A phenylalanine on one of the target's helices lies within reach of two binder loops, in a site that combines hydrophobic side chains with a run of glutamates. The target is a HigA family addiction module antidote protein from a Gammaproteobacteria bacterium, and the binder is a 116-residue nanobody.

Target sequence: MKNKLNPVHPGEILKEELRERGLSATALAQSLDLPVHLITSILSKQTQITLETAILLSQFFHTSPHFWLNLQESWRIRQAENRLNLSRSIDFDL

Starting binder: QVQLVESGGGLVQPRGSLRLSCAASGFEFRNYMLSWYRQAPGKEREMVSTILTGPPYTNYSDSVKGRFTISRDNAKNTVYLHMNSLKPEDTAVYYCNARGPRGSPWGQGTQVTVSS

A model of the two together, with the target as the first chain:
């Protein structure tokens, strides 16, 4: 069994950036014209980043929208693999 | 597969300068947040600097602000740490870290020694 690195949830990156900037979830939500609840749900890994939210984050942080979406998709794939493959590995040729 | 390789460490006199490089392979570099950490003998590893995309989305520990500059070159898959005005307390092993879709790999580290 090979060790796999654990995908980083986009909420972890966002939380770190907010902390480093001294920026509250409320202030970010206001800047993006989004509900505060949406931002806090992302930070706590409880909801998915929508395409619209990824675009807004990318404009704010000067990333691509794919930066946020790729983090989310890799994390979601790992969670699904854990649910489906608890006792075995599904190994596809790459 | 996912790999980070640091280089550029060495022995330097106080108030000298060094540039560290961290070359990345095996992943889409622009999808990762990059960081430099350091660990002095007998101490815990501590954050030195992080970079999301570039200024103003960079951060520095208080101990290095104004002296160190982090930068990244996505075309070369490389993150840099420009260290100026080096002090003996900057002596440590410096580690590169990337955080992103395929995880948070670490490099093996490069030694920086600032002789008094």
């Amino acid at each position: 069994m090979k060790n796999k690195l654990n995908p980083v949830h986009p909420g972890e990156i966002l939380k770190e950036e907010l902390r480093e900037r001294g920026l509250s979830a409320t202030a970010l939500a206001q800047s993006l014209d989004l509900p505060v609840h949406l931002i806090t749900s992302i930070l706590s890994k409880q909801t998915q980043i929508t395409l619209e939210t990824a675009i807004l984050l990318s404009q704010f942080f000067h990333t691509s929208p794919h930066f946020w979406l790729n983090l989310q998709e890799s994390w979601r794939i790992r969670q699904a693999e854990n649910r489906l493959n608890l006792s075995r590995s599904i190994d596809f040729d790459l | 597969q996912v790999q980070l390789v640091e280089s550029g460490g060495g022995l330097v006199q106080p108030r000298g300068s060094l540039r560290l490089s961290c070359a990345a392979s095996g992943f889409e570099f622009r999808n990762y947040m990059l960081s430099w950490y350091r660990q002095a003998p007998g101490k815990e590893r501590e954050m030195v600097s992080t970079i999301l995309t570039g200024p103003p989305y960079t951060n520095y520990s208080d101990s290095v602000k104004g002296r160190f500059t982090i930068s990244r070159d996505n075309a070369k898959n490389t993150v840099y740490l420009h260290m100026n005005s080096l002090k003996p307390e900057d002596t440590a092993v410096y580690y590169c870290n990337a955080r992103g879709p395929r995880g948070s790999p670490w490099g093996q580290g490069t030694q920086v020694t600032v002789s008094s």

Every structure and effect described here comes from computational prediction rather than measurement. Residues are numbered sequentially along each chain, not by an antibody scheme. Each step modifies the running best, initially the starting binder, and is compared with it.

## Step 1: R99->P

R99, in the binder's CDR3, forms salt bridges with target E12 and E16 and rests against I13. The R99->P change greatly decreases predicted affinity, leaving no reliable bound arrangement. Proline cannot pair with the glutamates and also restricts the backbone, so either lost charge or altered loop shape could be responsible. R99 stays.

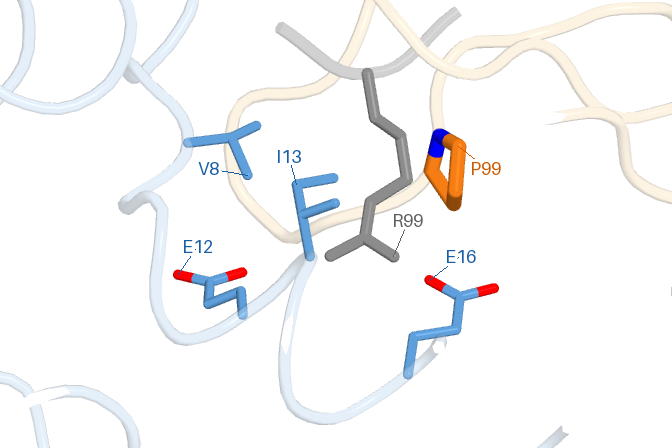
R99->P beside target E12, I13 and E16, with the old side chain gray, the new one orange and target residues blue. Only one of the repeated predictions is pictured each time, with dashes for its possible hydrogen bonds; the discussion ignores those that don't recur across predictions.

## Step 2: T50->A and S104->N

T50 in CDR2 hydrogen-bonds to target E20, while S104 in CDR3 grazes target N6 and V8. In this variant, the binder's modelled hold is much weaker, and its placement is uncertain. Alanine lacks the hydroxyl that serves E20, a plausible cost, although the two mutations are not tested separately. Neither is kept.

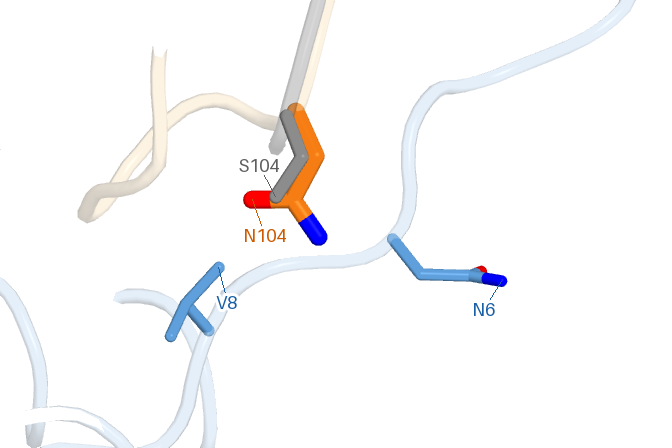
S104->N with target N6 and V8.

## Step 3: N31->M and M33->H

In CDR1, N31 lightly contacts target H66, F67 and N70, and M33 lies against target I13, E16 and E17. Following both mutations, the binder is expected to bind far less tightly, and the pair is dropped. No dependable contacts emerge. A rigid histidine may fit the helix less well than flexible methionine, or the longer residue at 31 may crowd its neighbours.

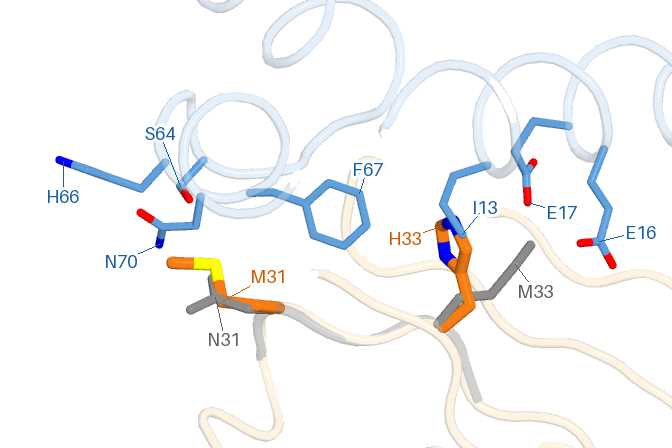
M33->H and N31->M with target I13, E16, E17, H66, F67 and N70.

## Step 4: Y57->K and P101->S

Y57 in CDR2 hydrogen-bonds to the backbone of target F60 and leans on F61 and H62. P101 in CDR3 sits against target N70 and L71. Together, the changes sharply decrease predicted affinity and are discarded. The new contacts cannot be assigned, but removing both rings plausibly costs packing surface in both loops.

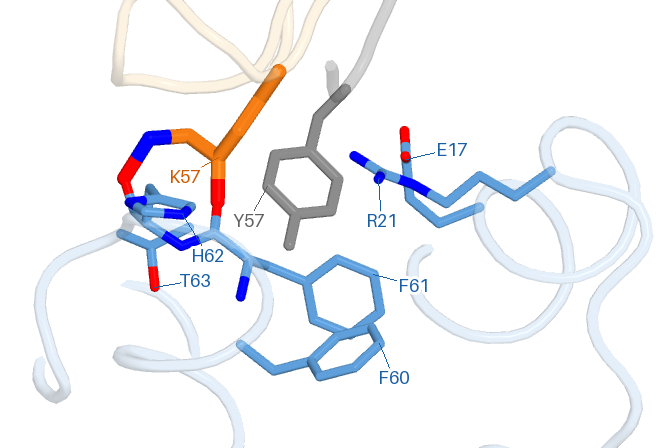
Y57->K with target R21, F60, F61 and H62.

## Step 5: N59->W and R99->Y

N59 in CDR2 rests on target E20, and binder R99 pairs with target E12 and E16. With aromatics at both positions, the computed hold is far weaker, with no well-defined complex, so the starting binder stands. As in step 1, a positive charge is lost beside the glutamates, which suggests that it matters, though the bulky tryptophan may contribute too.

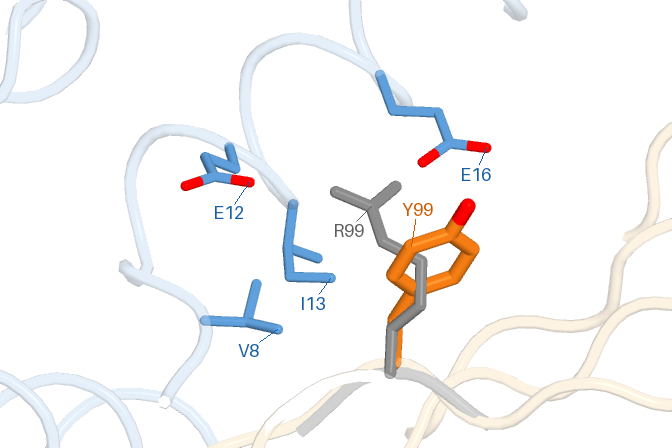
R99->Y with target V8, E12, I13 and E16.

## Step 6: G103->Q

G103 in CDR3 skims the target loop from L5 to V8. Following G103->Q, the binder is predicted to bind much less tightly and cannot be placed with confidence. Glycine fits narrow spaces and adopts backbone angles that other residues resist, and either property may be needed here. The glycine is retained.

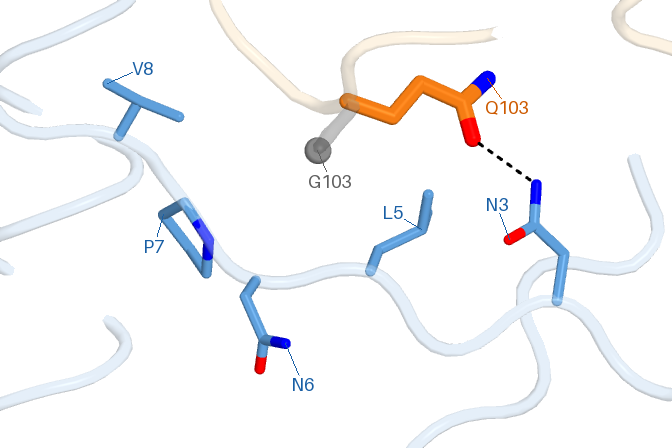
G103->Q with target L5, N6, P7 and V8.

## Step 7: P56->R

The backbone of P56 in CDR2 accepts a hydrogen bond from target R21. The P56->R change greatly lowers computed affinity and is rejected. With no trustworthy complex to inspect, two explanations remain open: the new arginine may repel R21, or the loop may need proline to present its carbonyl.

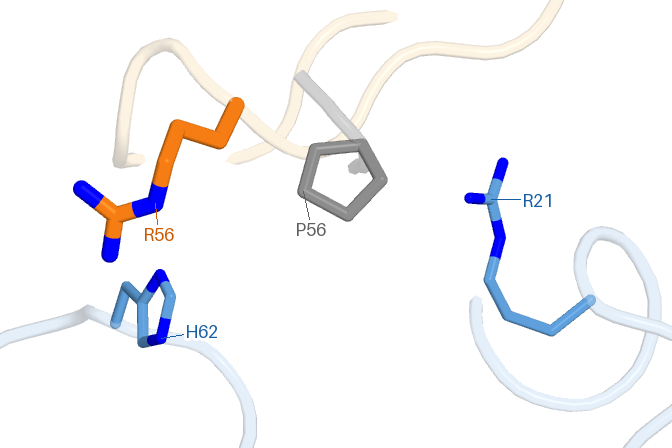
P56->R with target R21 and H62.

## Step 8: L52->F and P105->A

L52 in CDR2 nestles among target E17, F61, T63 and F67, whereas P105 in CDR3 has no consistent target contact. In the double variant, the predicted hold is much weaker and the binding geometry is unresolved. Phenylalanine may overfill a space suited to leucine, although losing the proline could also reshape CDR3. Both original residues stay.

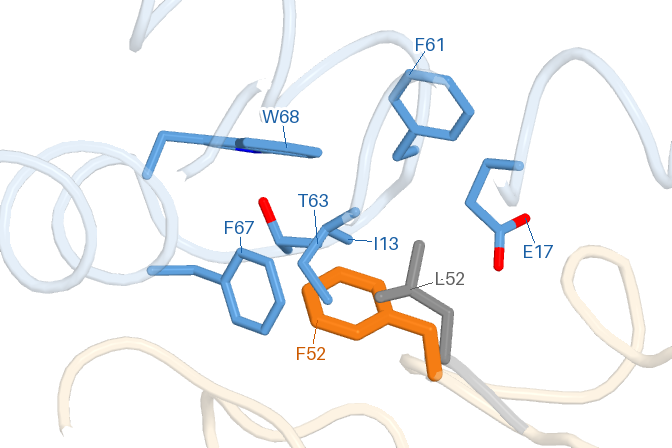
L52->F with target E17, F61, T63 and F67.

## Step 9: Y57->F and R102->V

Binder Y57 contacts target F61 and H62 and hydrogen-bonds to the F60 backbone, while R102 in CDR3 only brushes target L5. Following these mutations, the binder is expected to bind more tightly, and it becomes the running best.

F57 loses the hydrogen bond but keeps F61 and H62 and adds packing against target R21. V102 lightly touches target L5, N6 and P7. The ring at 57 therefore seems sufficient without its hydroxyl, and valine may suit the partly hydrophobic target loop. Neither mutation can be credited alone.

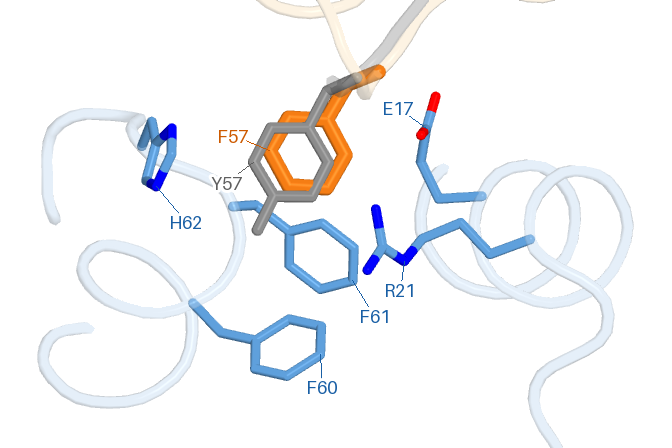
Y57->F with target R21, F60, F61 and H62.

## Step 10: N31->D

Binder N31 makes glancing contact with target H66, F67 and N70. The N31->D change leaves predicted affinity about the same, so it is not carried forward. D31 forms a hydrogen bond to target N70. Aspartate's close match to asparagine in shape probably explains the tolerance, while the cost of shedding water from a charged group may offset the new bond.

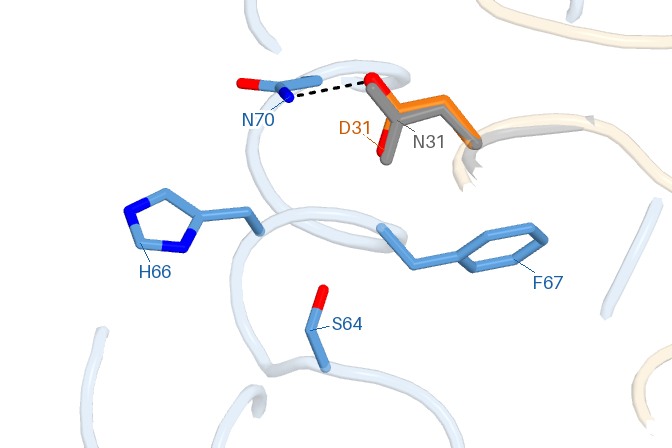
N31->D with target S64, H66, F67 and N70.

## Step 11: P101->V and G103->L

Binder P101 meets target N70 and L71, and binder G103 lies along the target's L5 to V8 loop. In this variant, the modelled hold is far weaker, no stable placement is found, and the pair is set aside. The result echoes step 6, where a side chain at 103 is enough to do harm, but replacing the proline may add to it.

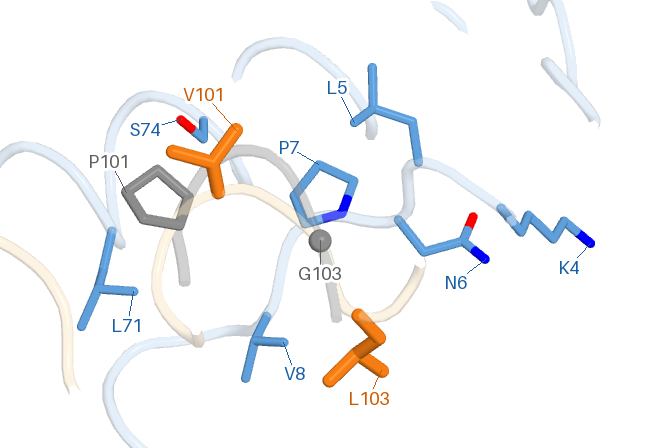
P101->V and G103->L with target L5, N6, P7, V8, L71 and S74.

## Step 12: N59->R

Binder N59 lies against target E20. Following N59->R, the binder is predicted to bind about as tightly as the running best, which keeps N59. R59 preserves the E20 contact and adds salt bridges to target E16 and E17. These pairs may only repay the cost of desolvating and ordering a long side chain, a common limitation of surface salt bridges.

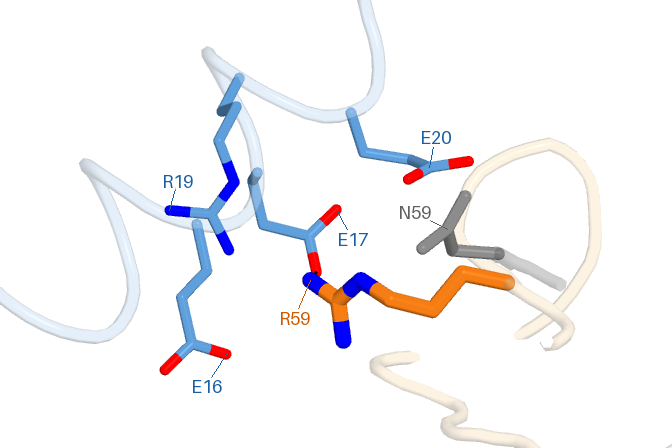
N59->R with target E16, E17, R19 and E20.

## Step 13: Y32->N

Y32 in CDR1 just reaches target F67. The Y32->N change steeply decreases predicted affinity, leaves the complex ill defined and is not kept. So slight a contact does not explain the loss. The ring may instead support the shape of the binder's own loops.

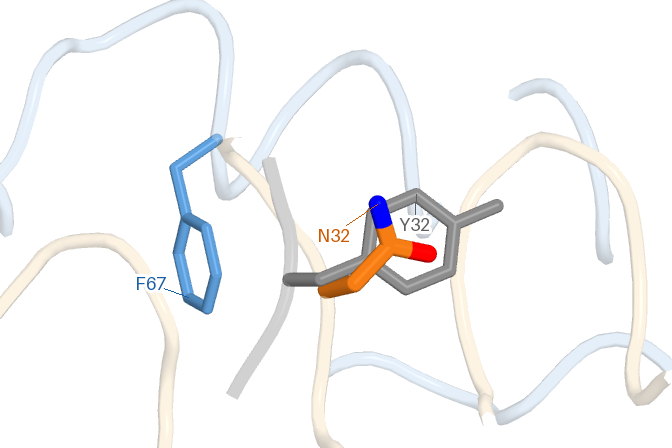
Y32->N with target F67.

## Step 14: N31->R

Binder N31 still sits at the fringe of target H66, F67 and N70. In the N31->R variant, the computed hold is much weaker, with no reliable new contacts, so asparagine remains. Because aspartate is tolerated here, arginine's length or positive charge is a likely obstacle.

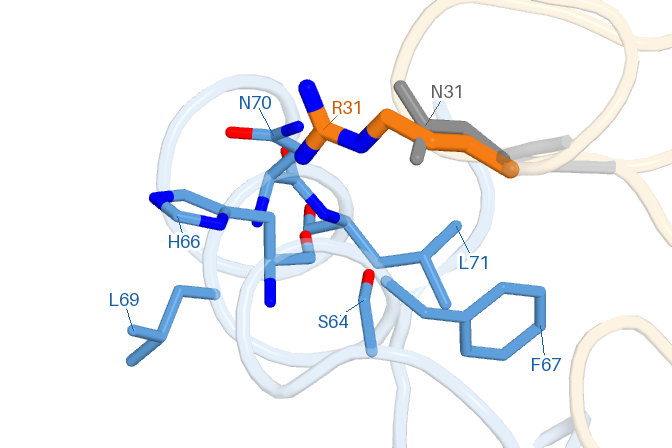
N31->R with target H66, F67, L69 and N70.

## Step 15: Y32->H

Binder Y32 has only its faint contact with target F67. Following Y32->H, the binder is predicted to bind far more tightly, and this variant becomes the running best.

H32 touches F67 just as lightly, while binder V2, in the framework, gains packing against target L5. The local contact does not explain the gain. Given the result with asparagine, one reading is that position 32 needs an aromatic ring, and that a smaller one lets nearby parts of the binder settle closer to the target.

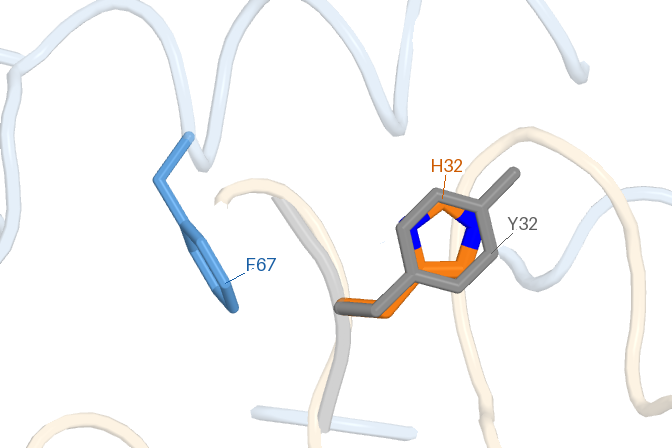
Y32->H with target F67.

## Step 16: N31->I

In the running best, binder N31 grazes target F67 and N70. The N31->I change greatly decreases predicted affinity, gives no convincing bound structure and is dropped. Isoleucine is branched and nonpolar. Together with the aspartate, arginine and methionine variants, it suggests that this position prefers a short polar side chain.

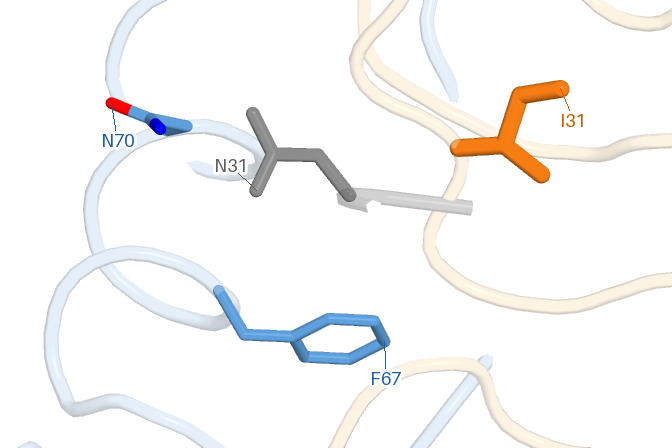
N31->I with target F67 and N70.

## The resulting design

The overall best comes from step 15 and carries Y32->H, Y57->F and R102->V. Its predicted binding is far stronger than that of the starting binder, and its interface is modelled with confidence.

Final sequence: QVQLVESGGGLVQPRGSLRLSCAASGFEFRNHMLSWYRQAPGKEREMVSTILTGPPFTNYSDSVKGRFTISRDNAKNTVYLHMNSLKPEDTAVYYCNARGPVGSPWGQGTQVTVSS

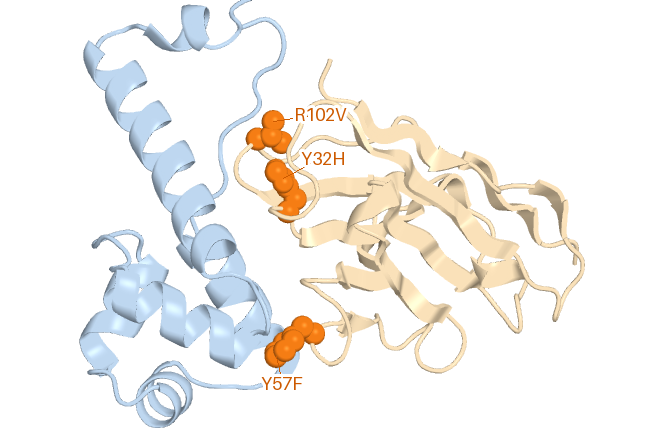
The final complex, with the target pale blue, the binder pale orange and the side chains that differ from the start as orange spheres.

The predictions favor an interface carried mainly by CDR2 and CDR3. In CDR2, this means a medium-sized aliphatic residue, L52, among target F61, T63 and F67, and an aromatic ring, F57, against target R21, F61 and H62. Hydrogen bonds surround them, from binder T50 to target E20, from binder T53 to the target H62 backbone, and from the binder P56 backbone to target R21.

In CDR3, the favored arrangement keeps positively charged R99 beside target E12, G100 bonded backbone to backbone with target V8, P101 against target N70 and L71, and glycine at 103. Binder V2 and P105 both contact target L5. In CDR1, the predictions favor a short polar residue at 31, histidine at 32 and flexible M33 against target I13 and E16, although methionine is never replaced on its own.

They disfavor bulk at binder positions 31 and 103, loss of the ring at 32, arginine at 56 and removal of the arginine at 99. On the weaker evidence of paired mutations, they also argue against enlarging L52 or giving up the T50 hydroxyl or the P101 ring. Extra polar contacts at 31 and 59 bring no clear predicted benefit, while the gains come from designs that keep the rings at 32 and 57 and trim their size.